Client: The target is a glutaredoxin domain-containing protein from unclassified Theionarchaea.

Target sequence: MNYSLDKYTTHVKGENRGNIVMFTLNSCPWCRKTKQLLNTIGVEYSYVDIDCAAREDRQRLMETLEKWNPACIFPTVVINKDQCISGHNQFRIREALEKHQSTVDKEN

Starting binder: DVEAVIEILIAILIALVEARDAREVKAILRYVQRKFEDNQEDFQAFQRKFHRIALEDDDFNEAVESIFDDDDD

Backbone model:
Amino acid sequence: MNYSLDKYTTHVKGENRGNIVMFTLNSCPWCRKTKQLLNTIGVEYSYVDIDCAAREDRQRLMETLEKWNPACIFPTVVINKDQCISGHNQFRIREALEKHQSTVDKEN
Amino acid sequence: DVEAVIEILIAILIALVEARDAREVKAILRYVQRKFEDNQEDFQAFQRKFHRIALEDDDFNEAVESIFDDDDD
Repeated sequence: MNYSLDKYTTHVKGENRGNIVMFTLNSCPWCRKTKQLLNTIGVEYSYVDIDCAAREDRQRLMETLEKWNPACIFPTVVINKDQCISGHNQFRIREALEKHQSTVDKEN
Repeated sequence: DVEAVIEILIAILIALVEARDAREVKAILRYVQRKFEDNQEDFQAFQRKFHRIALEDDDFNEAVESIFDDDDD
């Protein structure tokens, strides 16, 4: 299955706004900005720094990324195993997080 | 022609990363982002070339990491 993904995943604690997984490179400045954005928002997410994985595992990680985002742009933010956001896009990331919160706003 | 511009920008970036010129590396990346701000596909074409080099060349990747690790974010 996705053995390599589990092995290299880092989990960041925060408010649960859905299942958020980022495909990243540790060297990538746009990935670092996106991590900073999510950290500032305070949401729970996981990320995989593909460049930090052993070379034998990088191909499998890239194949997993390609299934979600054929453009293979870093970062790729996958939300709820359903949607992906390609590149550092603050507006689209914030918009996606609000969509997954809509039912709460009606009661409070 | 856009491809030729991207190749030139990538060549410059590689040289600056090799020289560990953090200020100019960051300046080039800001320039690229501004240059392609209205054309996401061209910006992504640049990013793909940058990322491919980082994944294939450990020395390049390590140099880029060093440049951005200096901020210790």

Consultant: All structures and binding changes here are computed predictions, not laboratory measurements.

Client: Where does the binder mutant Q33I+Q44F+D58E land relative to the start?

Consultant: Far below it, in the prediction. Originally, binder Gln33 grazes target Trp30 and Lys33, binder Gln44 rests on target Ile73, and binder Asp58 forms salt bridges with target Arg55 and Arg58. The mutant cannot be placed reliably, so the start remains the working design.

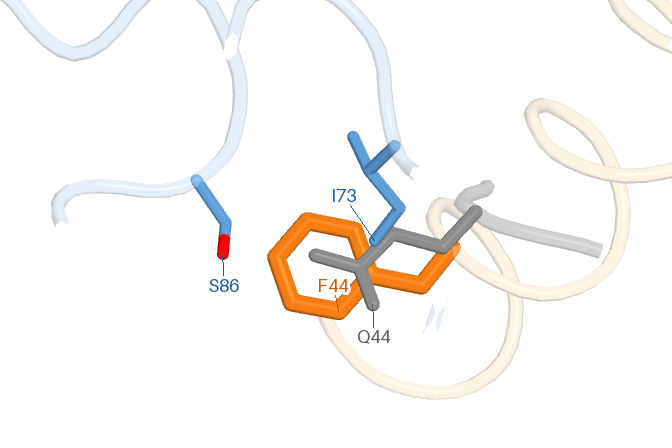
Q44F beside target Ile73 and Ser86, with the old side chain gray, the new orange and target residues blue. Dashes in these pictures mark polar contacts in a single prediction; the description keeps to bonds found in a majority of the models.

Client: Is H51Q+N61S+E65V better, worse or tied?

Consultant: Predicted worse. Replacing binder His51 gains a hydrogen bond to target Phe74's backbone but loses packing against target Cys28 and Trp30. Binder Ser61 loses target Asp51, and binder Val65 cannot hydrogen-bond to target Asn26. Those losses may outweigh the gain.

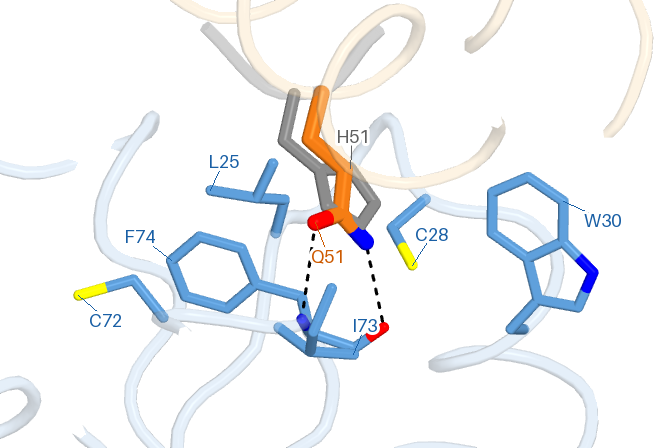
H51Q among target Leu25, Cys28, Trp30 and Phe74.

Client: Would A54D+L55V+D58H be a stronger or weaker candidate?

Consultant: Much weaker, as modelled, with no dependable placement. Binder Ala54 is peripheral, but binder Leu55 normally nestles against target Leu25, Asp51 and Met62. Shortening it while removing binder Asp58's charge may undermine that patch.

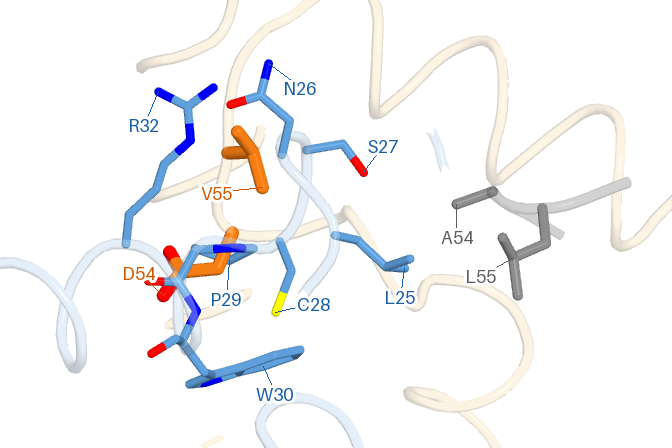
L55V and A54D overlaid on the earlier pose, with target Leu25 and Ser27.

Client: Would Q47I+H51F+L55V hurt the grip?

Consultant: Yes, predicted binding weakens sharply. Binder Gln47 and His51 ordinarily lie against target Trp30, on the same helix as binder Leu55. The mutant's position is uncertain, so its contacts offer no explanation.

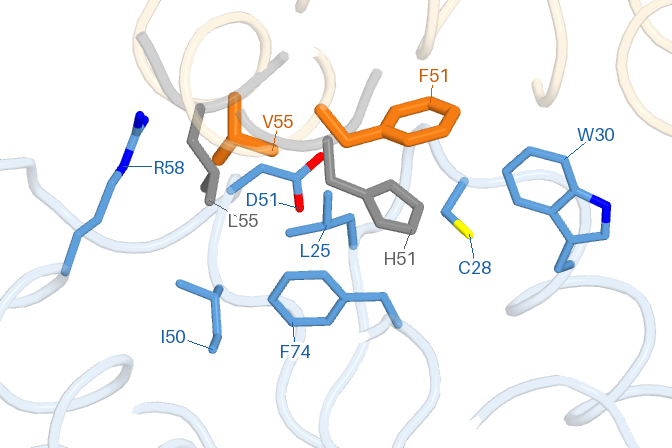
L55V and H51F overlaid on the earlier pose, with target Leu25, Trp30 and Phe74.

Client: Does Q47W+L55Q hold on more tightly?

Consultant: No, its modelled grip is far looser, and no clear binding arrangement emerges. Tryptophan might crowd target Trp30, while glutamine brings a polar group to the greasy target Leu25 and Met62.

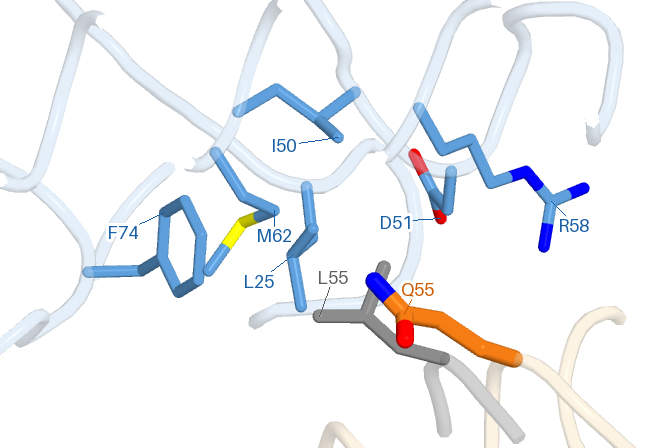
L55Q overlaid on the earlier pose, with target Leu25 and Met62.

Client: Where does E56W+D58Y land?

Consultant: Far below the working design, computationally, with no trustworthy placement. Two binder acids near target Arg55 become bulky aromatics, plausibly spoiling the charge match.

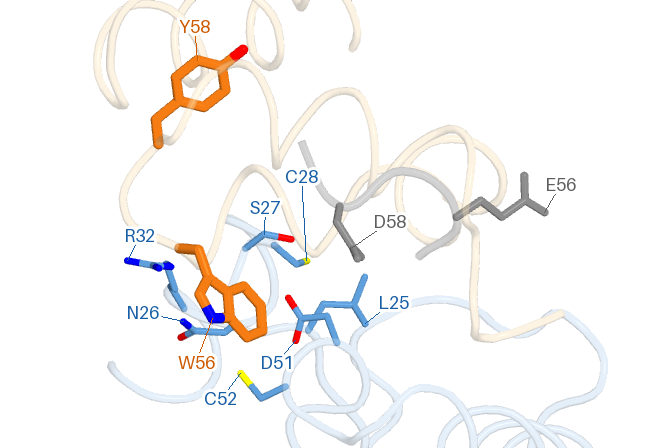
E56W and D58Y overlaid on the earlier pose, with target Asn26 and Asp51.

Client: How would you tag D57E+D58W+E65T?

Consultant: Far worse, by prediction. Binder Asp57 only brushes target Arg55, whereas binder Asp58 supplies salt bridges and binder Glu65 hydrogen-bonds to target Asn26. Losing the bridges is one suspect, but the new geometry is unresolved.

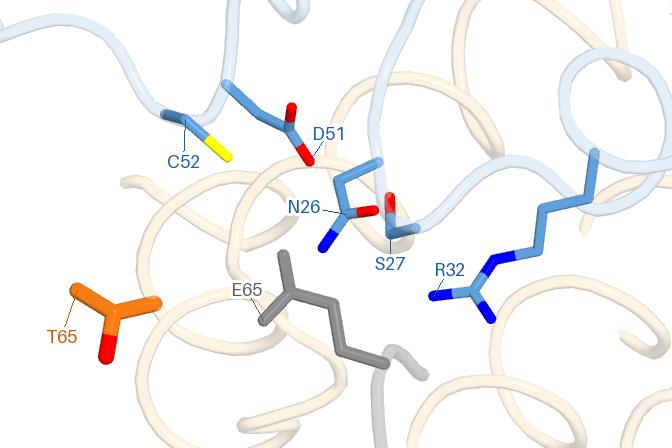
E65T overlaid on the earlier pose, with target Asn26, Ser27 and Asp51.

Client: Is F43M+D58E a stronger or weaker candidate?

Consultant: Much weaker, the prediction suggests. Binder Met43 hardly reaches target Trp30, where phenylalanine sat snugly. Binder Glu58 keeps target Arg58 but loses Arg55, so the acid's length may matter alongside its charge.

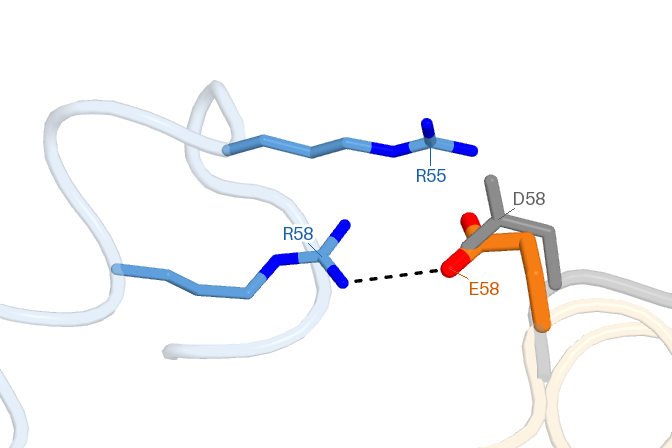
D58E beside target Arg55 and Arg58.

Client: Would E65V+F68L hurt the grip?

Consultant: No, it is predicted to improve it, and this becomes the working design. On the binder's fourth helix, Val65 still touches target Asn26 and Ser27, giving up a hydrogen bond but removing a negative charge near target Asp51. Binder Leu68 keeps target Pro29 and Arg32 and adds Ser27. Less repulsion and a closer fit may outweigh packing lost elsewhere, against target Met62 and Asp51. Neither mutation is tested alone, and E65V also appeared in a losing mutant.

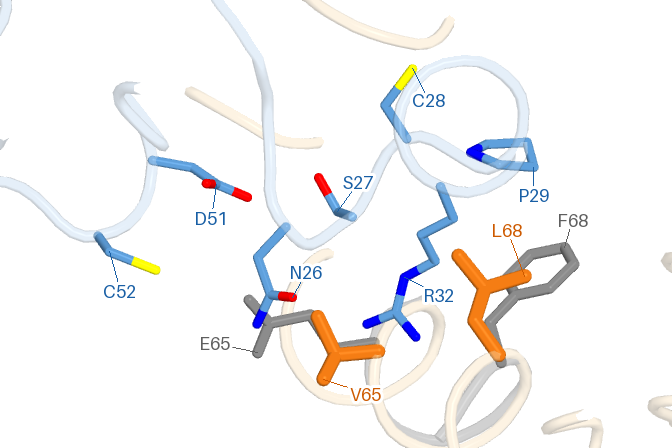
F68L and E65V beside target Ser27, Pro29, Arg32 and Asp51.

Client: Does adding R48V+F50V+L55Y tighten the hold?

Consultant: No, the computed hold loosens greatly. Binder Val48 retains target Ile73, but binder Val50 leaves target Pro29 and Trp30, probably being too short. Binder Tyr55 shifts from target Leu25 and Asp51 to Arg58 and Met62, and its backbone hydrogen bonds disappear.

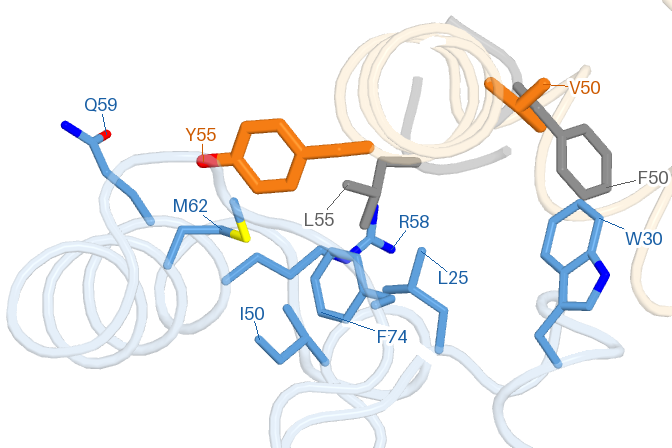
L55Y and F50V with target Leu25, Trp30, Arg58 and Met62.

Client: Where does Q47I+V65G land?

Consultant: Far below the working design, as predicted without a reliable placement. Glycine removes the side chain touching target Asn26 and Ser27 and may loosen the helix, while isoleucine alters a neighbor of target Trp30.

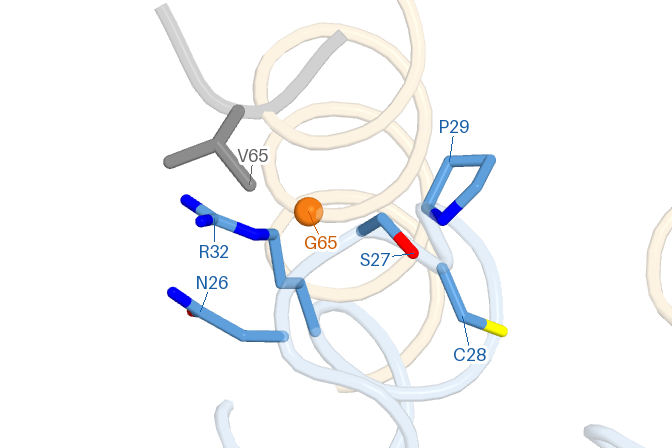
V65G overlaid on the earlier pose, with target Asn26 and Ser27.

Client: Better, worse or tied for L29D+F46L+Q47E?

Consultant: Predicted far worse. Binder positions 29, 43, 46 and 47 all lose or weaken contact with target Trp30, despite gains around target Met62 and Arg58. New acids probably suit that aromatic surface poorly.

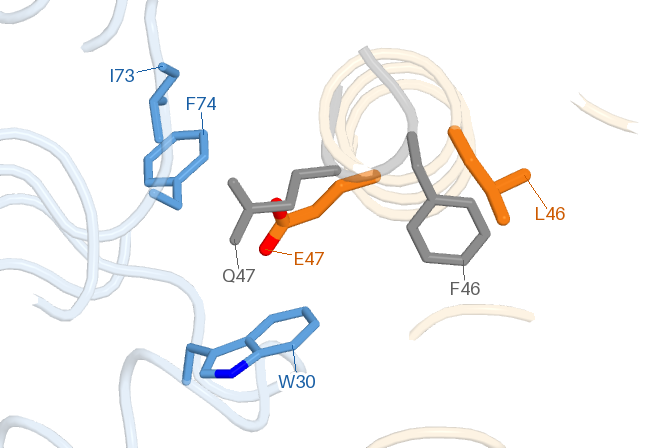
Q47E and F46L with target Trp30, Ile73 and Phe74.

Client: Would F43I+Q44R+Q47M be stronger or weaker?

Consultant: Much weaker is the expectation. Binder Arg44 and Met47 both touch target Ile73, but binder Ile43 and His51 lose target Trp30. Binder Phe46 moves against that ring, apparently without compensating.

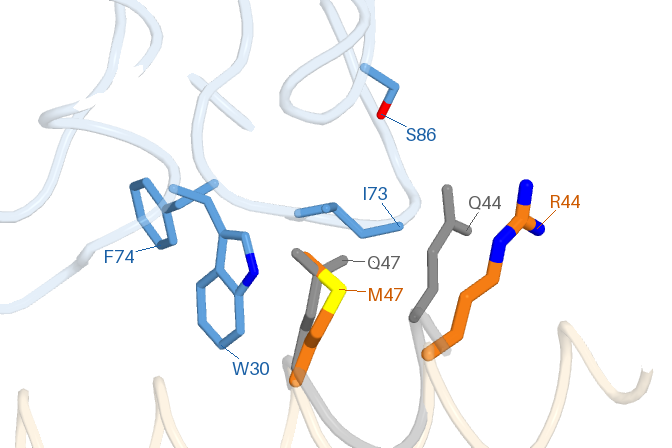
Q47M and Q44R with target Trp30 and Ile73.

Client: Would A54S+L55E+D58S hurt binding?

Consultant: Yes, severely in the prediction, leaving the binder's position unsettled. Glutamate at binder position 55 could repel target Asp51, and serine at 58 cannot keep the salt bridge to target Arg55.

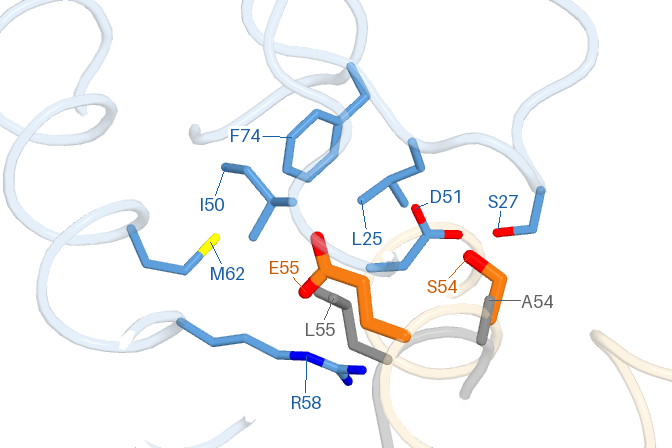
L55E and A54S overlaid on the earlier pose, with target Leu25, Ser27 and Asp51.

Client: Does Q44M+F50W+L55V hold more tightly?

Consultant: No, far less tightly as modelled. Binder Met44 keeps target Ile73, but binder Trp50 loses target Pro29. Binder Val55 trades target Asp51 for Met62 and loses its backbone hydrogen bonds. New contacts with target Trp30 and Arg58 seem insufficient.

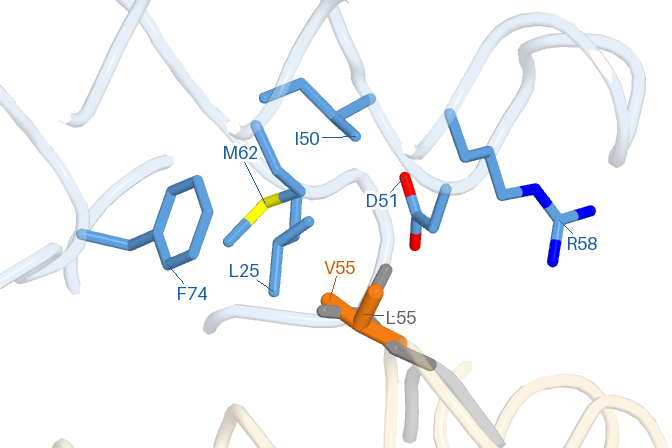
L55V among target Leu25, Asp51, Arg58 and Met62.

Client: Where does I28L+Q33D+H51Y land?

Consultant: Above the working design in the prediction, so all three mutations carry forward. Binder Tyr51 keeps histidine's packing against target Leu25, Cys28, Trp30 and Phe74, adds Ile73, and hydrogen-bonds to Phe74's backbone. Binder Asp33 turns a glancing contact into a hydrogen bond with target Trp30 and pairs with target Lys33. Binder Leu28 makes no lasting contact. Tyrosine may combine a ring's packing with the bond glutamine made there, though its contribution is not isolated.

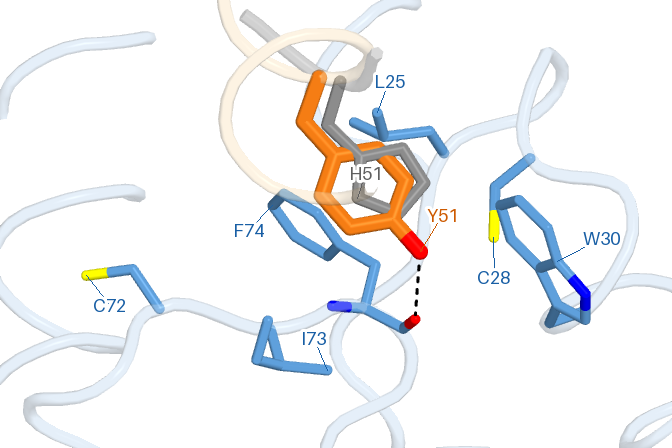
H51Y among target Leu25, Cys28, Trp30, Ile73 and Phe74.

Client: What tag does D38N+F50L+N61K get?

Consultant: Worse, by prediction. Binder Leu50 loses target Pro29, and binder Lys61 forfeits asparagine's hydrogen bonds to target Ser27 and Asp51 without forming a salt bridge. Binder position 38, in a loop, stays off the interface.

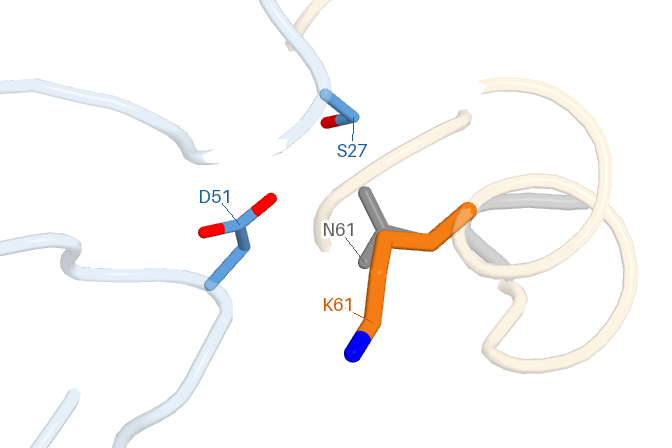
N61K beside target Ser27 and Asp51.

Client: Is Q40L+F50Y+L68N a stronger or weaker candidate?

Consultant: Much weaker, as computed. Binder Tyr50 keeps its packing and adds a hydrogen bond to target Ser27's backbone, but binder Asn68 loses target Ser27 and Pro29, perhaps being too polar. Binder Leu40 loses a faint contact with target Ser86, and binder Tyr51 slips off target Cys28.

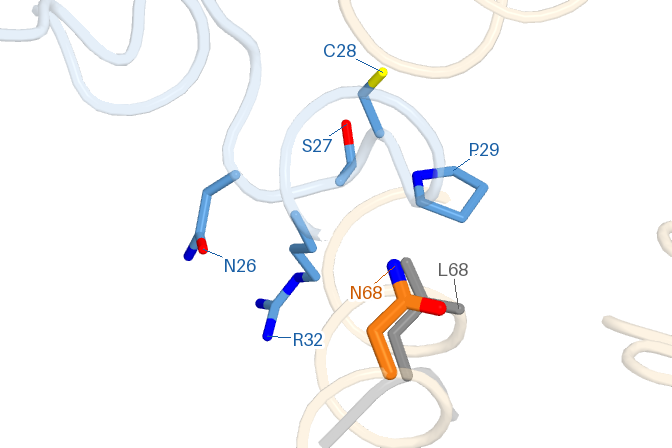
L68N beside target Ser27, Pro29 and Arg32.

Client: Which design is best overall?

Consultant: The one carrying I28L+Q33D+H51Y+E65V+F68L, predicted to be far better than the start, with a confidently modelled interface.

Its sequence: DVEAVIEILIAILIALVEARDAREVKALLRYVDRKFEDNQEDFQAFQRKFYRIALEDDDFNEAVVSILDDDDD

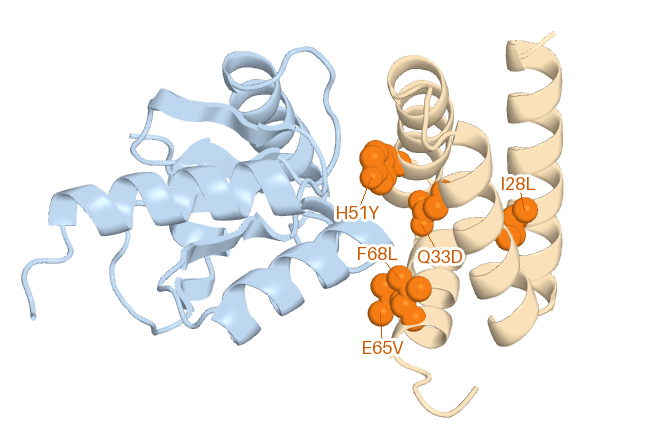
The final complex, with the target pale blue, the binder pale orange and side chains changed from the start as orange spheres.

Client: What does this target want from a binder?

Consultant: The predictions favor a largely hydrophobic cradle for target Pro29 and Trp30, built from binder Leu29, Phe43, Gln47 and Phe50. Beside it, they favor a ring that can also hydrogen-bond at binder position 51, and leucine at 55 against target Leu25 and Met62.

Around that core, short acids meet positive charges: binder Asp33 with target Lys33, binder Asp58 with target Arg55 and Arg58, and binder Asp69 with target Arg32. Near target Ser27, the preferred binder residues are a hydrogen-bonding Asn61 and nonpolar Val65 and Leu68.

The predictions disfavor stripping packing from target Trp30, placing acids near target Asp51, and every tested replacement of binder Gln47, Phe50, Leu55 or Asp58. Because the mutations always come in groups, each single-position preference remains an inference.